# A nanobody against a phage head closure protein, mutation by mutation

The starting design was a 120-residue nanobody that sat on the strands and loops of a phage head closure protein from Bacteroidota, using all three CDRs and part of its framework. All structures and outcomes here came from computation, and none was measured.

Target sequence: MLRLGGYDQKIKFKSFETVSNGSGGWIPTEVEVLSTWARIEQLKQSRNIEQVQMGLPSTFIVGVRKREGFEPTIAMVVEWKGEKYQIITSPVVENVRTGQEWVFNITKPNNTTNG

Starting nanobody: EVQLVESGGGLVQPGGSLTLSCAASGSVSFIPMMAWYRQAPGKKRELVAGILIDGITRYMDSVKGRFTISRDNAKNSVYLQMNSLRAEDTAVYYCAAFLFDDSGTLVQYWGQGTLVTVSS

The two are predicted to dock like this:
């Protein structure tokens, strides 16, 4: 059985839920929503001066097969190769030869501080 | 370091209203969740309201229908509209932001707090 093809990258969708800490407080907790195989293509880096001036990191196109009971949202985070990525486009369903997939773009967030 | 700057606290009569504001400063492009917490003297800090980047909200039961949380993602700012205030709402209110650092670790940042006093 061959696993070659477009969906060869393992990713996890993570979200945040608040859980009780037992004393009337709630603490946000990262939770895994789905672990699945994805196709991932790096967008060719644009030589657009505006993007260079803004310091935007590399952007990837992600496709995952549509399945019942799961919809990716921009509030979710994608973990890929041990790194966290922000979903930066609203996921849309696209038709492909083998069915339907969710398609969206991801990038690493720029959360650098002055330290 | 992300810094959170709160404003809007003060003294108000029961039944009154206040709006709290908080802005995140620093090089921050993605904050999945922002929230308001409060701490009354002798009590543990508790979540008042939280809001995700896509607008989904959560409130503690005692403030539902009276408080409204909102956020402006372009400004990395969060707001708490507090209506029908009661003496029990007296507390220091803290803004919080929950995000991932460069290593992918979930980290939390807190403001210095703003005092809300509801005189009874």
């Amino acid at each position: 059985m061959l696993r070659l093809g477009g969906y060869d990258q393992k990713i996890k969708f993570k979200s945040f839920e608040t859980v009780s800490n037992g004393s009337g407080g709630w603490i946000p907790t990262e939770v895994e929503v789905l672990s699945t195989w994805a196709r991932i293509e790096q967008l060719k880096q644009s030589r657009n001066i505006e993007q260079v001036q803004m310091g935007l990191p590399s952007t990837f196109i992600v496709g995952v097969r549509k399945r019942e009971g799961f919809e990716p949202t921009i509030a979710m985070v994608v973990e890929w190769k041990g790194e966290k990525y922000q979903i930066i486009t609203s996921p849309v369903v696209e038709n492909v030869r083998t069915g339907q997939e969710w398609v969206f773009n991801i990038t690493k967030p720029n959360n650098t501080t002055n330290g | 370091e992300v810094q959170l700057v709160e404003s809007g606290g003060g003294l108000v009569q029961p039944g009154g209203s206040l709006t709290l504001s908080c802005a995140a400063s620093g090089s921050v492009s993605f904050i999945p969740m922002m929230a308001w917490y409060r701490q009354a003297p002798g009590k543990k800090r508790e979540l008042v309201a939280g809001i995700l980047i896509d607008g989904i909200t959560r409130y503690m039961d005692s403030v539902k229908g009276r408080f409204t949380i909102s956020r402006d993602n372009a400004k990395n700012s969060v707001y708490l509209q507090m209506n029908s205030l009661r003496a029990e709402d007296t507390a220091v209110y803290y803004c919080a932001a929950f995000l991932f650092d460069d290593s992918g670790t979930l980290v939390q940042y807190w403001g210095q707090g703003t005092l809300v006093t509801v005189s009874s």

Numbering runs sequentially along each chain, not by an antibody scheme. In CDR1, Phe30 lay against the target's Val77, Gln86 and Pro109, Pro32 against its Phe16, and Met33 against its Pro28. CDR2 covered target Ala75, and its Arg58 reached target Thr18 and Trp26. In CDR3, Phe98 rested on target Pro28, while Phe100 met the target's Phe16, Glu30, Val77 and Lys84. This design served as the first lead.

## Trial 1: F30L

F30L, in CDR1, was computed to be unfavorable. The phenylalanine had covered target Val77, Gln86 and Pro109, and the leucine variant could not be placed reliably. A smaller, nonaromatic side chain may fill that patch poorly.

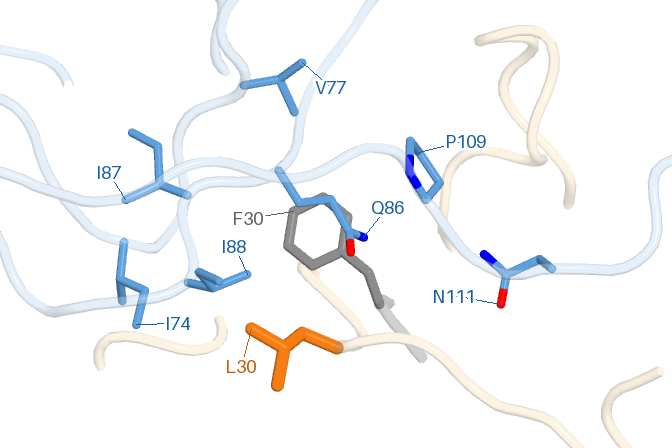
F30L near target Val77, Gln86 and Pro109, with the old side chain gray, the new one orange and target residues blue. Each close-up shows one of several predicted models, with close polar atoms joined by dashes; the text follows the consensus of the predictions, so the two can differ.

## Trial 2: R58W

The CDR2 mutation R58W was also computed to be unfavorable. Arginine had hydrogen-bonded to target Thr18 and leaned on target Trp26. No dependable pose emerged with tryptophan, whose rigid indole was perhaps too bulky there.

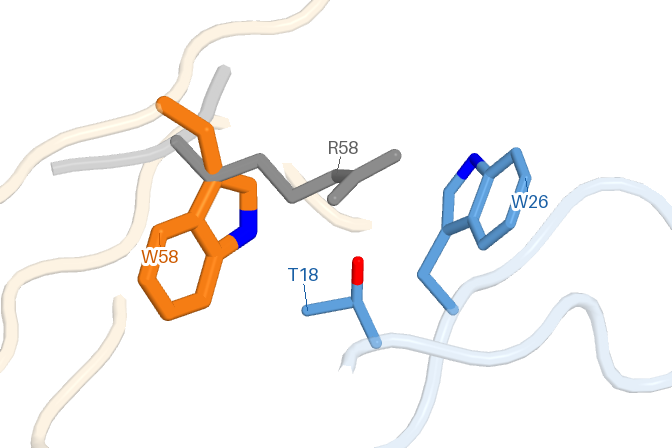
R58W beside target Thr18 and Trp26.

## Trial 3: L106K

L106K, in CDR3, made no appreciable computed difference and was not kept. Lysine lay against target Phe16 as leucine had, presumably through its aliphatic stem. The binder's Met33 and Phe98 also reached Phe16, without net benefit.

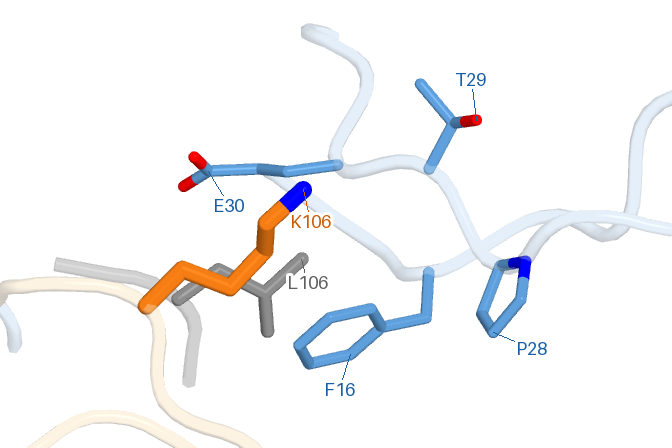
L106K with target Phe16, Pro28 and Glu30.

## Trial 4: R58S

R58S came out neutral in the calculation, leaving the lead unchanged. Serine only grazed target Thr18, giving up arginine's hydrogen bond and its contact with target Trp26. Framework Tyr37 also lost its hydrogen bond to the Trp26 backbone. These interactions apparently contributed little on balance.

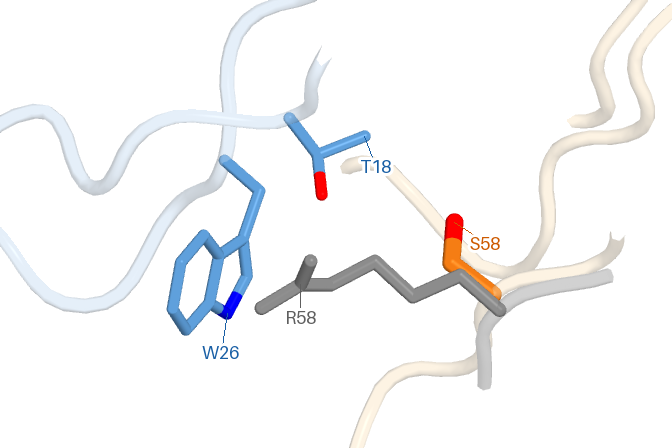
R58S next to target Thr18 and Trp26.

## Trial 5: V28K

The computed effect of V28K, in CDR1, was unfavorable. Valine had only brushed target Asn110 and Asn111, and the lysine variant had no trustworthy pose, so the contacts did not explain the loss.

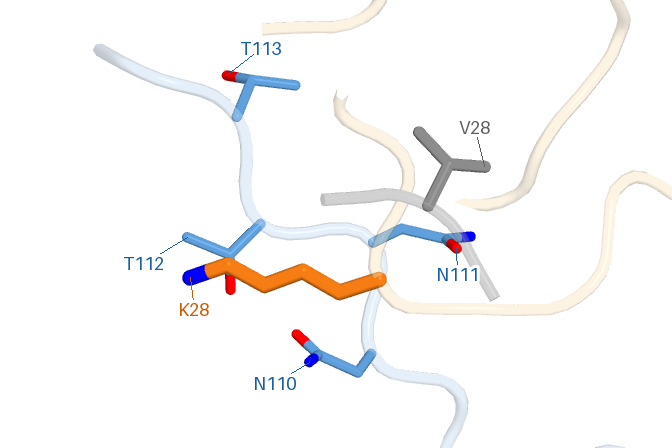
V28K, laid onto the earlier design's pose, near target Asn110 and Asn111.

## Trial 6: R58K

R58K was computed to be neutral and was set aside. Lysine preserved the positive charge and the hydrogen bond to target Thr18, but not the packing against target Trp26. One long, flexible cation seemed about as useful as the other.

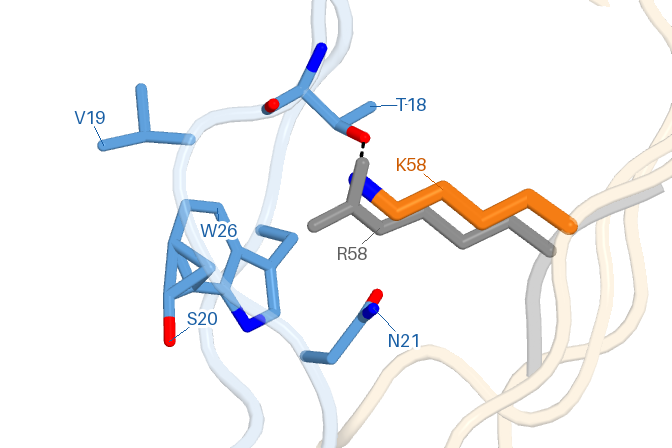
R58K with target Thr18, Val19 and Trp26.

## Trial 7: F100Q

In CDR3, F100Q was computed to be unfavorable. The ring had sat among target Phe16, Glu30, Val77 and Lys84, and with glutamine the binding mode became uncertain. A polar amide was probably a poor substitute against this partly hydrophobic surface.

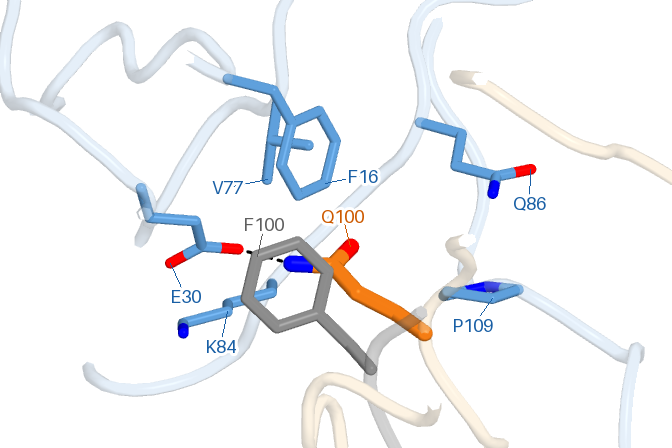
F100Q among target Phe16, Glu30, Val77 and Lys84.

## Trial 8: R58V

R58V was computed to be strongly favorable, and this variant became the current lead. Valine gave up the hydrogen bond to target Thr18 but stayed against target Trp26. A compact hydrophobic group may suit that indole better than a flexible cation, a small polar serine or a bulky tryptophan.

Contacts also shifted farther away. Binder Ser29 gained backbone and side-chain hydrogen bonds to target Gln86, and binder Phe30 exchanged target Pro109 for Phe16. Framework Tyr37 and Lys44 let go of target Trp26 and Ser23, respectively. Some of the gain may have come from this resettling.

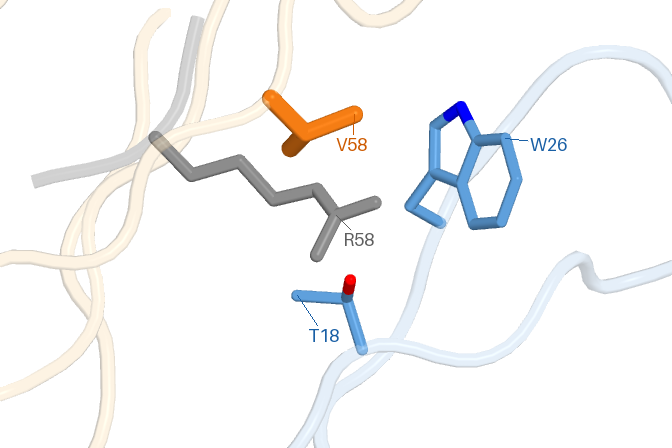
R58V alongside target Thr18 and Trp26.

## Trial 9: I53Y

Added to the R58V lead, I53Y was unfavorable by computation. This CDR2 isoleucine had touched target Ala75, and tyrosine reached Ile74 as well. However, binder Ser29 lost its hydrogen bonds to target Gln86, and binder Phe30 moved from target Phe16 back to Pro109. The larger ring may have gained local contact at CDR1's expense.

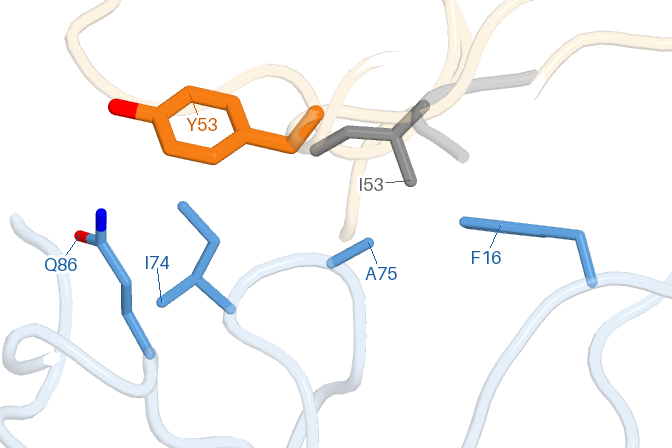
I53Y with target Ile74, Ala75 and Gln86.

## Trial 10: M33F

M33F, in CDR1, was computed to be strongly unfavorable. Methionine had lain against target Thr18 and Pro28, whereas the phenylalanine variant found no convincing placement. The site likely needed a chain able to bend between those residues.

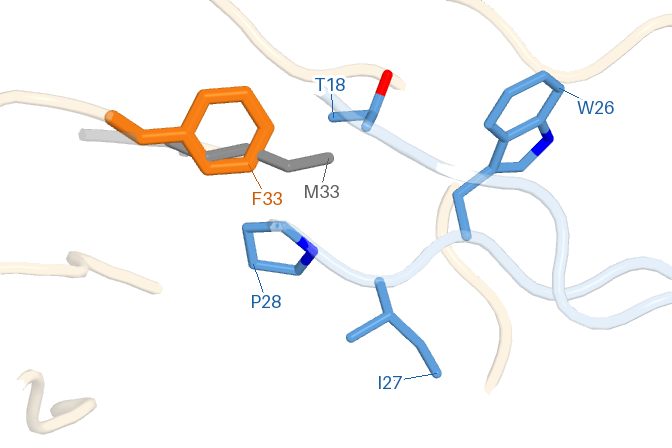
M33F near target Thr18, Ile27 and Pro28.

## Trial 11: F98W

The CDR3 mutation F98W was computed to be favorable and joined R58V in the current lead. Phenylalanine had rested on target Pro28, and tryptophan spanned both Ile27 and Pro28. Binder Met33 also gained target Ile27, while binder Leu106 left target Phe16. The broader ring plausibly covered this hydrophobic stretch of strand more fully.

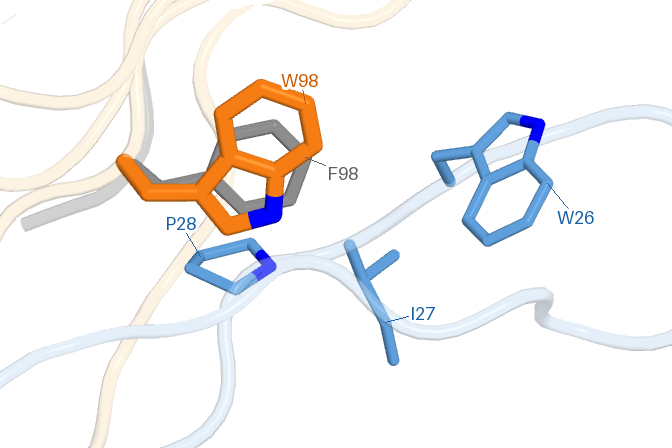
F98W beside target Trp26, Ile27 and Pro28.

## Trial 12: P32L

For P32L, in CDR1, the computed result was strongly unfavorable. Proline had sat against target Phe16, and the leucine variant yielded no reliable complex. Proline packs well on aromatic rings and restrains the backbone, so either role could have mattered.

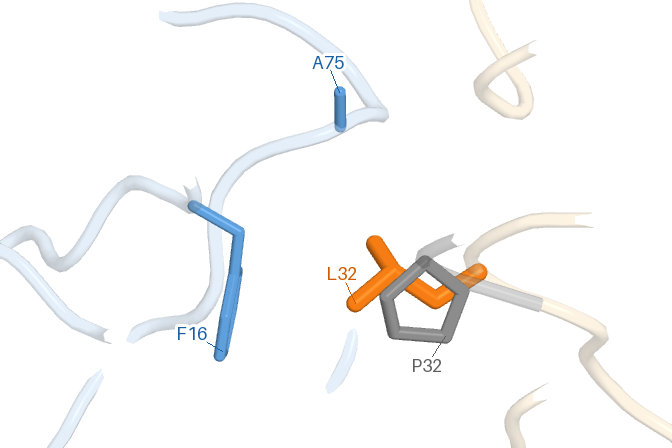
P32L with target Phe16 and Ala75.

## Trial 13: M33W

M33W was computed to be highly unfavorable. In the current lead, methionine touched target Thr18, Ile27 and Pro28, while tryptophan left the pose unresolved. Together with M33F, this suggested that the space could not take a rigid aromatic ring.

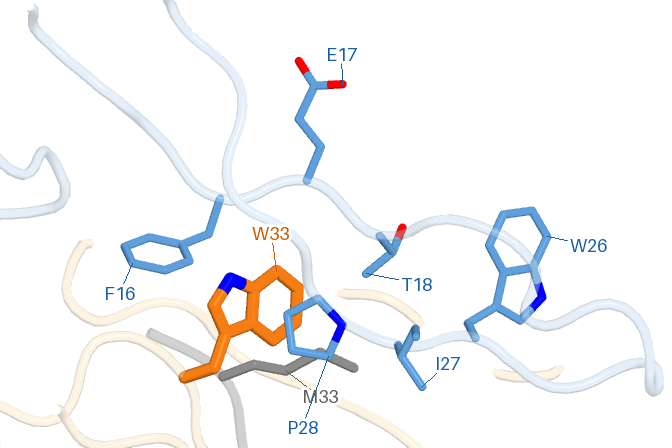
M33W among target Thr18, Ile27 and Pro28.

## Trial 14: I53V

I53V had an essentially neutral computed effect, so isoleucine stayed. Valine maintained the contact with target Ala75 and also met target Phe16. Either branched aliphatic residue appeared adequate where tyrosine had fared worse.

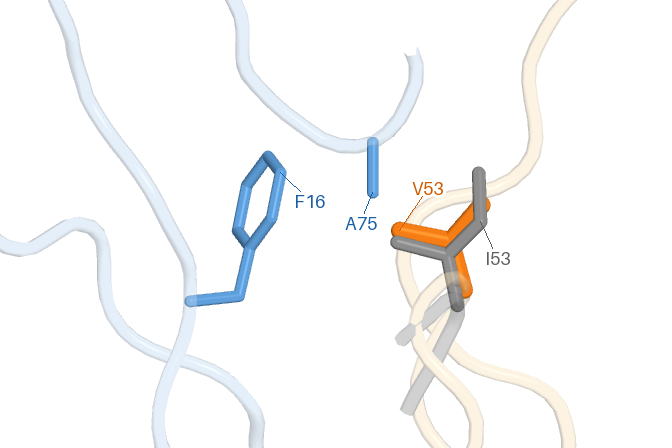
I53V next to target Phe16 and Ala75.

## Trial 15: F100Q

F100Q, now made alongside Val58 and Trp98, was again computed to be unfavorable. Glutamine stayed on target Phe16 and hydrogen-bonded to Glu30, but lost the ring's packing against target Val77, Lys84 and Pro109. The backbone of binder Gly104 also lost its hydrogen bond to Lys84. The new polar contact apparently could not repay these losses.

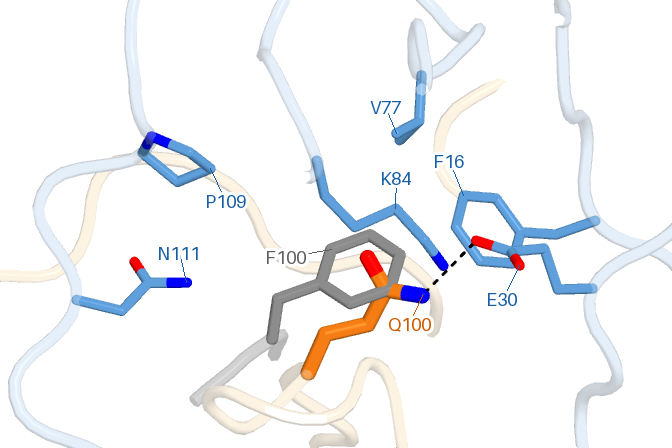
F100Q with target Phe16, Glu30, Val77, Lys84 and Pro109.

## Trial 16: W98L

The calculation found W98L strongly unfavorable. Tryptophan had covered target Ile27 and Pro28, whereas leucine met target Phe16 instead. Binder Met33 lost Ile27 and Pro28 too. The order of tryptophan, then phenylalanine, then leucine suggested that a broad ring both covered this strand and supported the methionine.

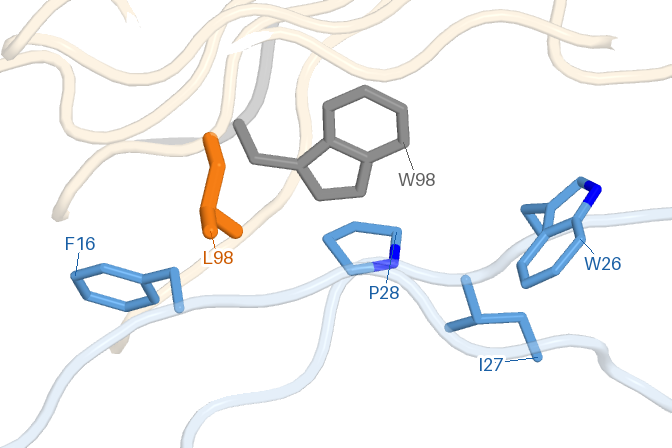
W98L near target Phe16, Ile27 and Pro28.

## Trial 17: L106I

L106I was computed to be neutral and was not carried forward. Leucine had rested on target Pro28, while isoleucine only skimmed target Phe16, Pro28 and Glu30. Binder Ser27 and Ser29 gained backbone hydrogen bonds to target Thr112 and Asn110, respectively. As with lysine earlier, little seemed to depend on this side chain.

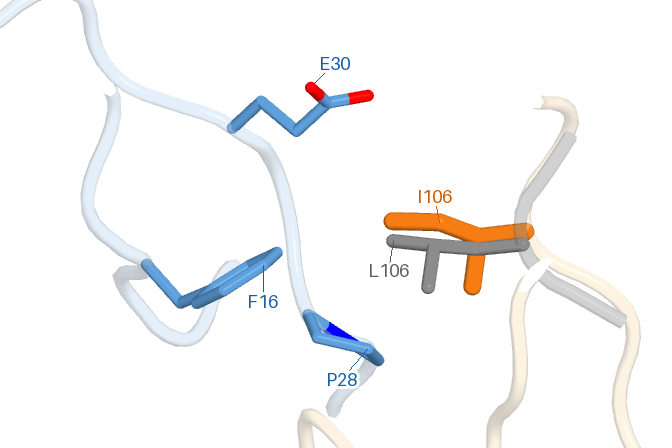
L106I beside target Phe16, Pro28 and Glu30.

## Trial 18: F30I

F30I was computed to be very unfavorable. Phenylalanine had bridged target Phe16, Val77 and Gln86, but isoleucine reached only Pro109. Binder Ser29 lost its side-chain hydrogen bond to target Gln86, and binder Met33 and Trp98 both left target Ile27. As with F30L, hydrophobicity without the ring seemed insufficient.

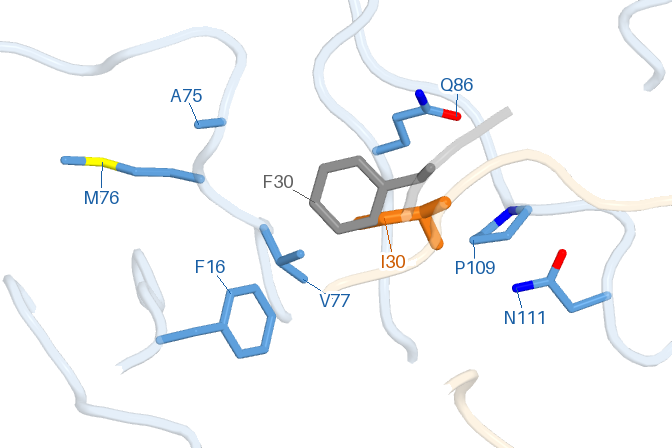
F30I among target Phe16, Val77, Gln86 and Pro109.

## The R58V/F98W design

The best design in the series was R58V/F98W, computed to be far more favorable than the start, with a confidently predicted interface.

Final nanobody: EVQLVESGGGLVQPGGSLTLSCAASGSVSFIPMMAWYRQAPGKKRELVAGILIDGITVYMDSVKGRFTISRDNAKNSVYLQMNSLRAEDTAVYYCAAWLFDDSGTLVQYWGQGTLVTVSS

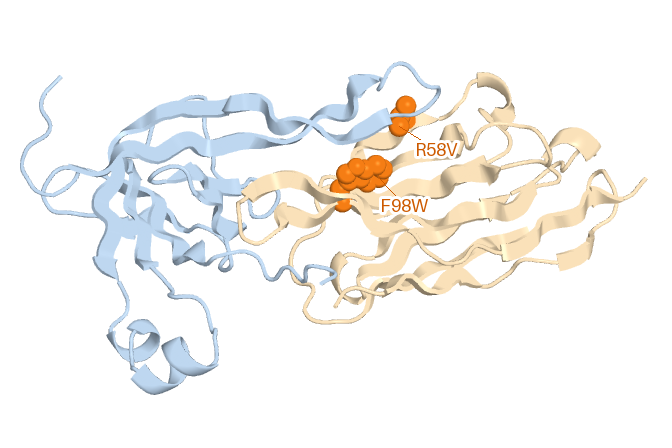
The whole final complex, with the target pale blue, the binder pale orange and the R58V/F98W side chains as orange spheres.

The predictions favored closely fitted hydrophobic packing on the target's Phe16, Val77 and the strand from Trp26 to Pro28. On the binder, that meant phenylalanines at 30 and 100, a broad tryptophan at 98 and a compact valine at 58, supported by proline at 32 and a flexible methionine at 33. Hydrogen bonds from binder Ser29 to target Gln86 accompanied the better designs, though no mutation tested them directly.

Binder position 106 tolerated leucine, isoleucine or lysine, and 53 took isoleucine or valine. The predictions argued against aromatic bulk at 33, 53 or 58, aliphatic replacements at 30 or 98, glutamine at 100, leucine at 32 and lysine at 28.